The target is a YecA family protein from Comamonas: MSTTLEQLFSQFTNAAQAARDQQDKWLIIDPVYEHLETLQDAALEQVLPHILTLIETYPELDYGGPGPFGSLIEEHPMAAYTPALLASLERQPSVQVMGWLDRTMRVDEDFQRGDPNPVGAAEFAAVLRKIVDSPLASDECKEFAQISLKELK

The starting binder is a 123-residue nanobody (VHH): DVQLVESGGGLVQPGGSLRLSCAASGFTFSDYAMSWFRQAPGKEREFIGAITKRTGKTYYADSEKGRFTISRDNSKNTLYLQMNSLRPEDTAVYYCAAGKFIAGDRLKRYKYWGQGTLVTVSS

The two are predicted to dock like this:
Amino acid sequence: MSTTLEQLFSQFTNAAQAARDQQDKWLIIDPVYEHLETLQDAALEQVLPHILTLIETYPELDYGGPGPFGSLIEEHPMAAYTPALLASLERQPSVQVMGWLDRTMRVDEDFQRGDPNPVGAAEFAAVLRKIVDSPLASDECKEFAQISLKELK
Amino acid sequence: DVQLVESGGGLVQPGGSLRLSCAASGFTFSDYAMSWFRQAPGKEREFIGAITKRTGKTYYADSEKGRFTISRDNSKNTLYLQMNSLRPEDTAVYYCAAGKFIAGDRLKRYKYWGQGTLVTVSS
Repeated sequence: MSTTLEQLFSQFTNAAQAARDQQDKWLIIDPVYEHLETLQDAALEQVLPHILTLIETYPELDYGGPGPFGSLIEEHPMAAYTPALLASLERQPSVQVMGWLDRTMRVDEDFQRGDPNPVGAAEFAAVLRKIVDSPLASDECKEFAQISLKELK
Repeated sequence: DVQLVESGGGLVQPGGSLRLSCAASGFTFSDYAMSWFRQAPGKEREFIGAITKRTGKTYYADSEKGRFTISRDNSKNTLYLQMNSLRPEDTAVYYCAAGKFIAGDRLKRYKYWGQGTLVTVSS
């Protein structure tokens, strides 16, 4: 794991805390954009755990839609990231990660063009049902989960 | 040098369809995420949606979901916007924009902009 990645995610953790405390999402979103090419140059398997740890620490924050992290992640095949997203939701529900995974269930032909998703609708639905009753989930997170369940069918 | 040139605008009746194109030159198209914006007279420039640079994953503003489809052909250096079920409220100048990453309505993150193509939806 790169020392540069550790230093960046220490900075991002401080920025996320400030974004929460000041209720200003741009305090985390903008710094991530400023360093996004550096994150893109690293292997996704090195970066994605750091991203998910950050979001699991501040799960109430808006990191953008899809945001800088989502934009980076979605340049990769779904098999490279969707299992990690599902596992993240098991550890700490967040609207951000649910939203990224939900997108993979509703993409048009172009999004799914030769890009298999190892996380199916049934697996996602099972996790969403747990989120609805989870003491770790905010009210907004539970509401998102309920809506997503209805749309999955 | 660098150019983004929109085309395909024009007059269309309500309920009609249009396909806009954005031809890119002067940069490596496949290294950029691409976005569509529009601006109606007297209004702020509005984000429509975006597409990733290589995987073709799309993101749409909530208000545009279901009627508009973004696609790209990196072999032709061209971005597309398919607009269906057009309404008078869709009348605007439509712009394409290029950024290293999808940035939603954060205009400062888009490095290159086209000059726009006018779409008029009227009887």

The site is mostly helical and rich in acidic residues. The nanobody's CDR3 lies against target Trp26, Asp30, Tyr33, Glu34 and Glu37, reaching across to Pro66 and Ser71. Its CDR2 covers target Glu74, Glu75 and His76 and extends to Tyr81, Arg103 and Phe111. Numbering runs sequentially along each chain and follows no antibody scheme. All the structures and outcomes here are predictions from a model, and none has been checked by experiment.

The first design carries R106V, at a CDR3 arginine that rests against target Trp26 and forms a salt bridge with Asp30. The modelled interaction gets much weaker, and the starting design remains the running best. The variant cannot be placed reliably on the target, so any reason is an inference: a branched, nonpolar side chain may be a poor neighbor for the aspartate.

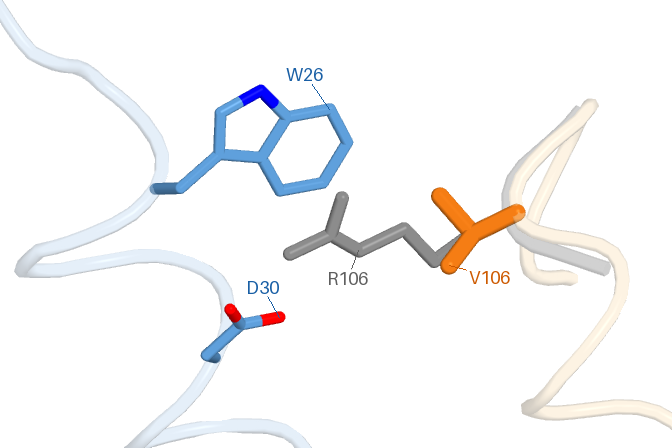
R106V laid onto the earlier pose, with the old side chain in gray, the new one in orange, and target Trp26 and Asp30 in blue. Only one of the repeated predictions is pictured each time, with dashes for its possible hydrogen bonds; some don't hold up in repeat predictions, and the text doesn't count them.

T55H changes a CDR2 threonine that hydrogen-bonds to the backbone of target Glu74 and nestles against Glu75 and His76. This is predicted to weaken binding greatly. No dependable binding geometry emerges, perhaps because an imidazole ring cannot fit where a small hydroxyl group approaches the main chain.

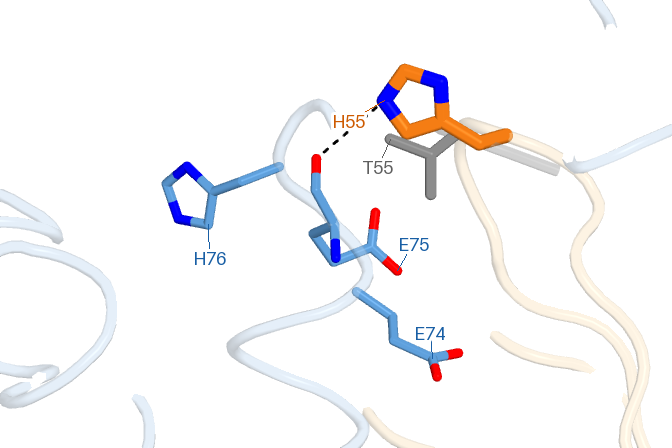
T55H beside target Glu74, Glu75 and His76.

In CDR3, F101D replaces a phenylalanine whose ring lies against target Leu36, Glu37, Gln40 and Ser71. The predicted effect is strongly negative, and the model finds no convincing arrangement of the complex. Aspartate probably costs twice, removing a broad packing surface and bringing a negative charge close to target Glu37.

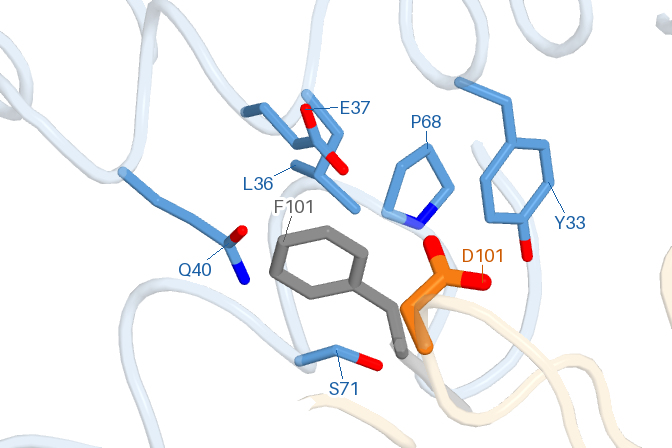
F101D among target Tyr33, Leu36, Glu37, Gln40 and Ser71.

G56L adds a side chain to a CDR2 glycine that only grazes target Phe111. The mutation is predicted to stabilize the complex, and this design becomes the running best. Leucine also does no more than brush Phe111, so the contacts do not explain the gain. One possibility is that replacing glycine makes the loop less flexible.

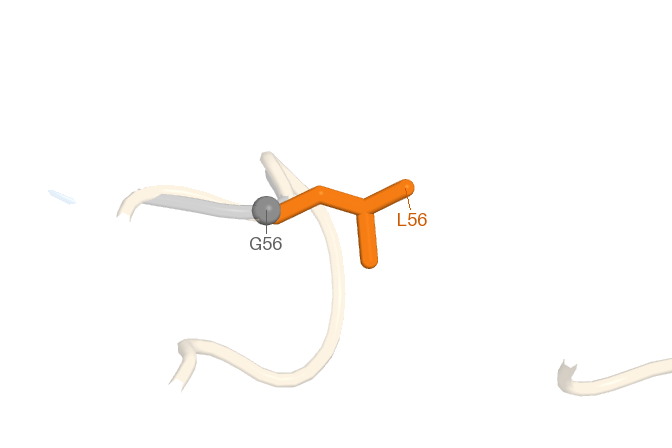
G56L, with no target residue near enough to be drawn.

With Leu56 in place, K57L alters the adjacent lysine. It hydrogen-bonds to target Tyr81 and the backbones of Glu74 and His76, leans on Glu74 and Phe111, and pairs with Asp115. The modelled interaction gets weaker. Leucine touches target Glu74, Phe111 and Arg113 but makes none of the polar links, which probably accounts for the loss. Nearby, binder Thr55 gains a backbone hydrogen bond to target Glu75 and loses contact with His76.

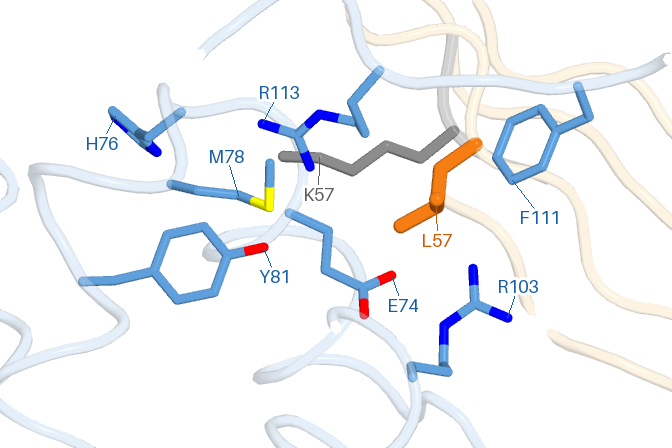
K57L with target Glu74, His76, Tyr81, Phe111 and Arg113.

R109L removes a CDR3 arginine that forms salt bridges with target Asp30 and Glu34, hydrogen-bonds to the Asp30 backbone and lies against Tyr33. By the model, this design is less likely to bind than the running best. Leucine retains only the Tyr33 contact, suggesting that packing alone is not enough on this acidic stretch of helix.

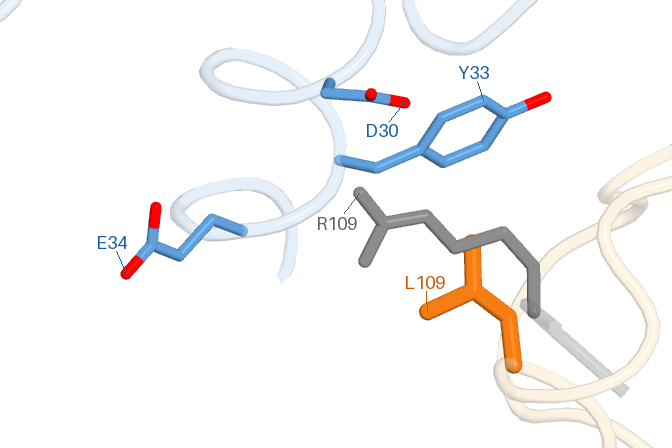
R109L facing target Asp30, Tyr33 and Glu34.

R106M puts methionine in place of the binder arginine that meets target Trp26 and Asp30. It is predicted to destabilize the complex severely, leaving the nanobody's placement uncertain. Methionine offers much of arginine's length and flexibility, so reach alone does not seem to satisfy this position.

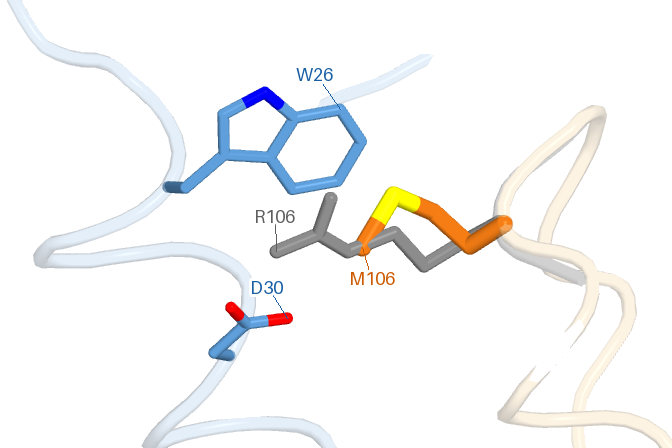
R106M laid onto the earlier pose, next to target Trp26 and Asp30.

R106Y sets an aromatic ring at the same position, again replacing the arginine against target Trp26 and Asp30. The predicted effect is strongly negative, and Arg106 stays. There is no trustworthy structure to inspect, but a bulky, largely nonpolar ring appears to suit this spot no better than valine or methionine does.

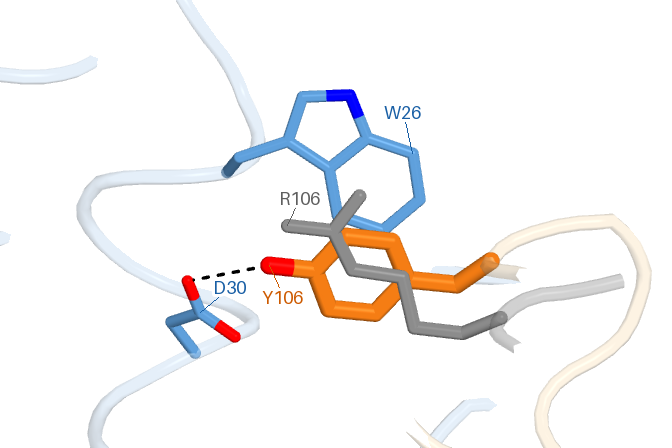
R106Y alongside target Trp26 and Asp30.

K57R exchanges one basic residue for another, at the CDR2 lysine that contacts target Glu74, His76, Tyr81, Phe111 and Asp115. The modelled interaction gets stronger, and Arg57 joins Leu56 in the running best. Arginine keeps the Tyr81 hydrogen bond and the packing against Glu74 and Phe111, while trading the backbone bonds and the Asp115 pairing for a salt bridge with Glu74. That bridge plausibly outweighs both the losses and the nearby positive charge of target Arg103.

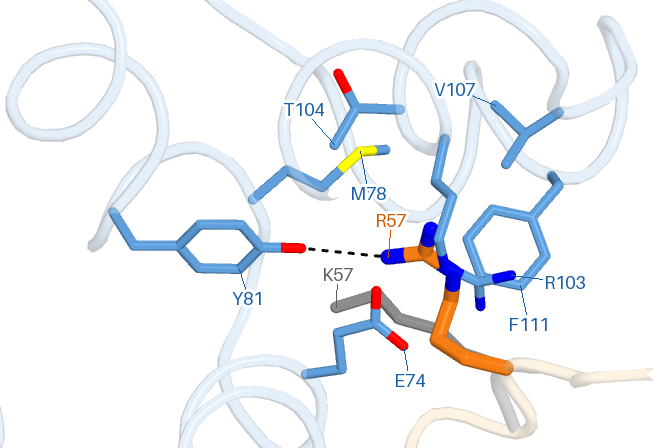
K57R among target Glu74, Tyr81, Arg103 and Phe111.

On this background, R106N substitutes a small amide for the arginine that contacts target Trp26 and Asp30. Predicted binding is essentially unchanged, and the mutation is not carried forward. Asparagine scarcely reaches either residue, and binder Lys108 also loses its salt bridge to Asp30. The arginine's contacts thus look dispensable, at least here. Polarity may be what separates asparagine from valine, methionine and tyrosine, although those were tried on earlier backgrounds.

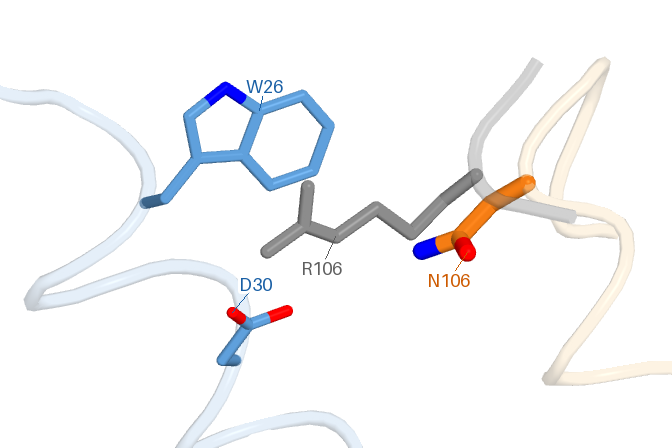
R106N near target Trp26 and Asp30.

K100Y replaces a CDR3 lysine that forms a salt bridge with target Glu37. The design is far less likely to bind, by the model, and has no well-defined docking position. The cause could be the lost charge pairing or the difficulty of accommodating a ring, and this one variant cannot distinguish them.

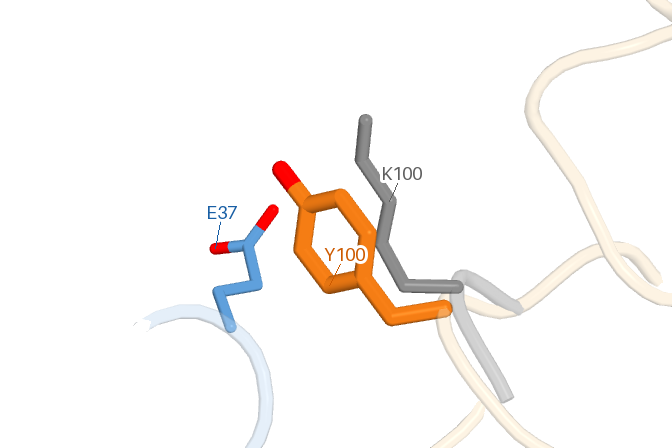
K100Y laid onto the earlier pose, with target Glu37.

Y59S shortens the CDR2 tyrosine that sits against target Pro66. The mutation is predicted to weaken binding. Serine picks up a hydrogen bond to target Arg103, but Pro66 loses contact with both this position and binder Ile102. An aromatic face suits a proline ring, and the new polar bond apparently cannot make up for that small hydrophobic cluster.

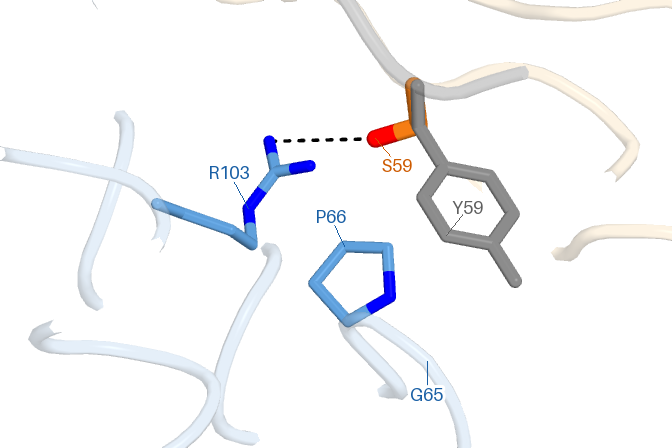
Y59S with target Gly65, Pro66 and Arg103.

R57T trims the binder arginine that pairs with target Glu74, hydrogen-bonds to Tyr81 and lies along Phe111. The predicted effect is negative. Threonine still touches Glu74 and Phe111 and adds packing and a hydrogen bond with target Arg113. Binder Thr55 and Tyr60 also gain contacts, while Phe101 loses target Ser71. Like leucine, threonine has neither a salt bridge nor the Tyr81 bond, which suggests that a long, basic side chain matters here.

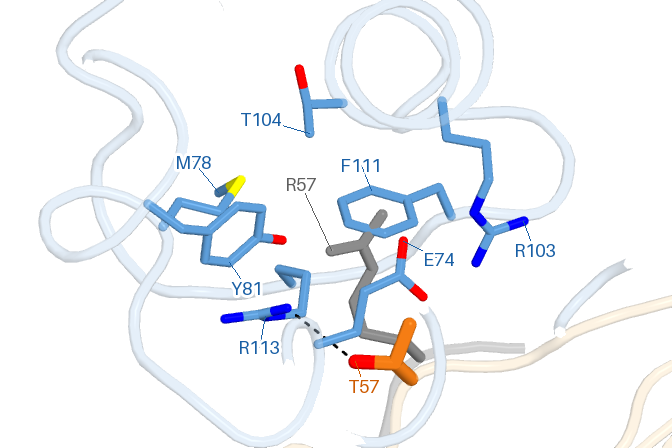
R57T amid target Glu74, Tyr81, Phe111 and Arg113.

R54L changes a CDR2 arginine that hydrogen-bonds through its backbone to target Glu75. The modelled interaction stays about as strong, and the running best is retained. Leucine makes the same bond, as expected for a main-chain contact, and binder Thr55 adds its own backbone bond to Glu75 without evident benefit.

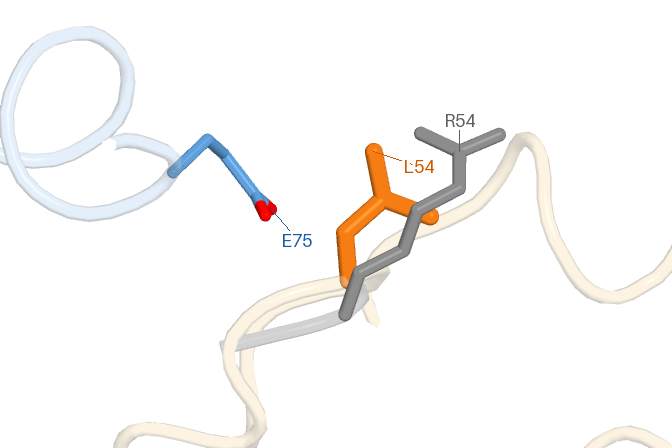
R54L next to target Glu75.

R54H places histidine at that position, where the arginine's contact is again its backbone bond to target Glu75. The predicted effect is roughly neutral, so Arg54 is kept. The bond persists with three quite different side chains, implying that the side chain contributes little.

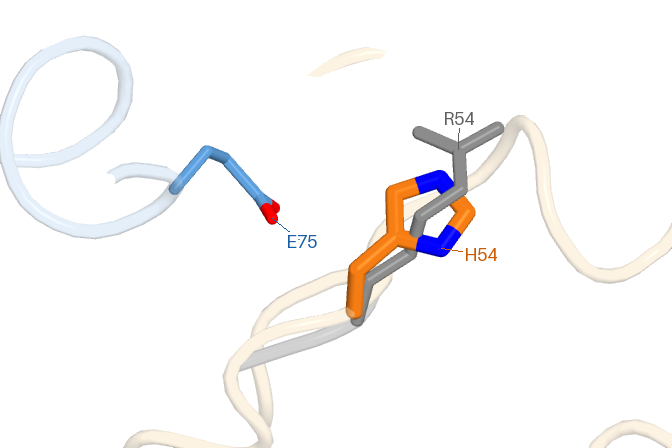
R54H beside target Glu75.

R109Y replaces the CDR3 arginine that bridges target Asp30 and Glu34 and rests on Tyr33. It is predicted to strengthen binding, and the design becomes the running best. Tyrosine gives up the salt bridges but hydrogen-bonds to both the side chain and backbone of Asp30 while staying against Tyr33. Elsewhere, binder Phe101 loses contact with target Ser71. Given the leucine result, the likely advantage is an aromatic surface combined with a hydroxyl that still engages Asp30.

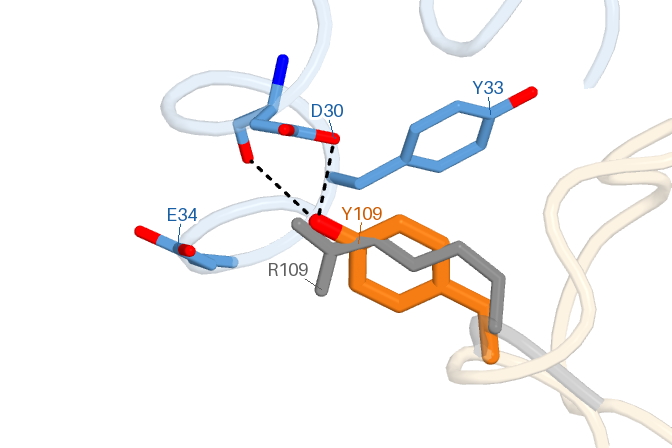
R109Y facing target Asp30, Tyr33 and Glu34.

The best design of the series combines G56L, K57R and R109Y. It has a confidently modelled interface and is predicted to bind far more strongly than the starting nanobody.

Its sequence is: DVQLVESGGGLVQPGGSLRLSCAASGFTFSDYAMSWFRQAPGKEREFIGAITKRTLRTYYADSEKGRFTISRDNSKNTLYLQMNSLRPEDTAVYYCAAGKFIAGDRLKYYKYWGQGTLVTVSS

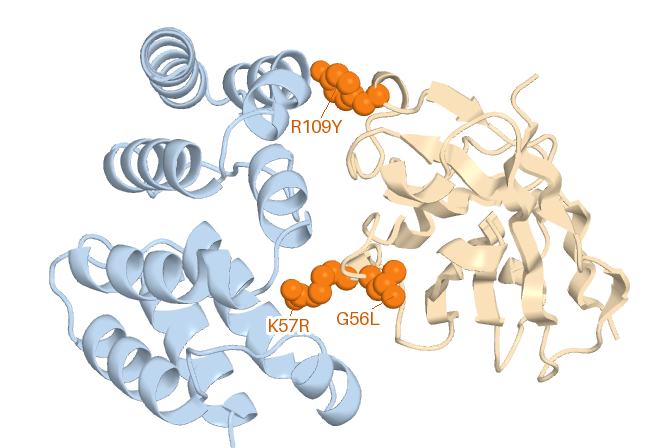
The whole final complex, with the target in pale blue, the binder in pale orange, and binder Leu56, Arg57 and Tyr109 as orange spheres.

Against this target, the predictions favor a binder that combines packing with polar groups directed at the acidic residues. In CDR3, that means a large hydrophobic ring at 101 against target Leu36, Glu37 and Gln40, and a hydrogen-bonding aromatic at 109 for target Asp30 and Tyr33. Binder position 106 does best with a strongly polar residue, either arginine or asparagine. Lysine is much preferred to tyrosine at 100, although its salt bridge does not appear in the final model.

In CDR2, the predictions favor a small threonine at 55, leucine over glycine at 56, a long basic residue at 57, preferably arginine, and a ring at 59 to cover target Pro66. Binder position 54 works through its backbone and tolerates both substitutions tried. The changes to avoid, by the model, are added bulk at 55, a small acid at 101, largely nonpolar side chains at 106, shorter uncharged ones at 57, loss of the ring at 59, and a side chain at 109 that cannot hydrogen-bond.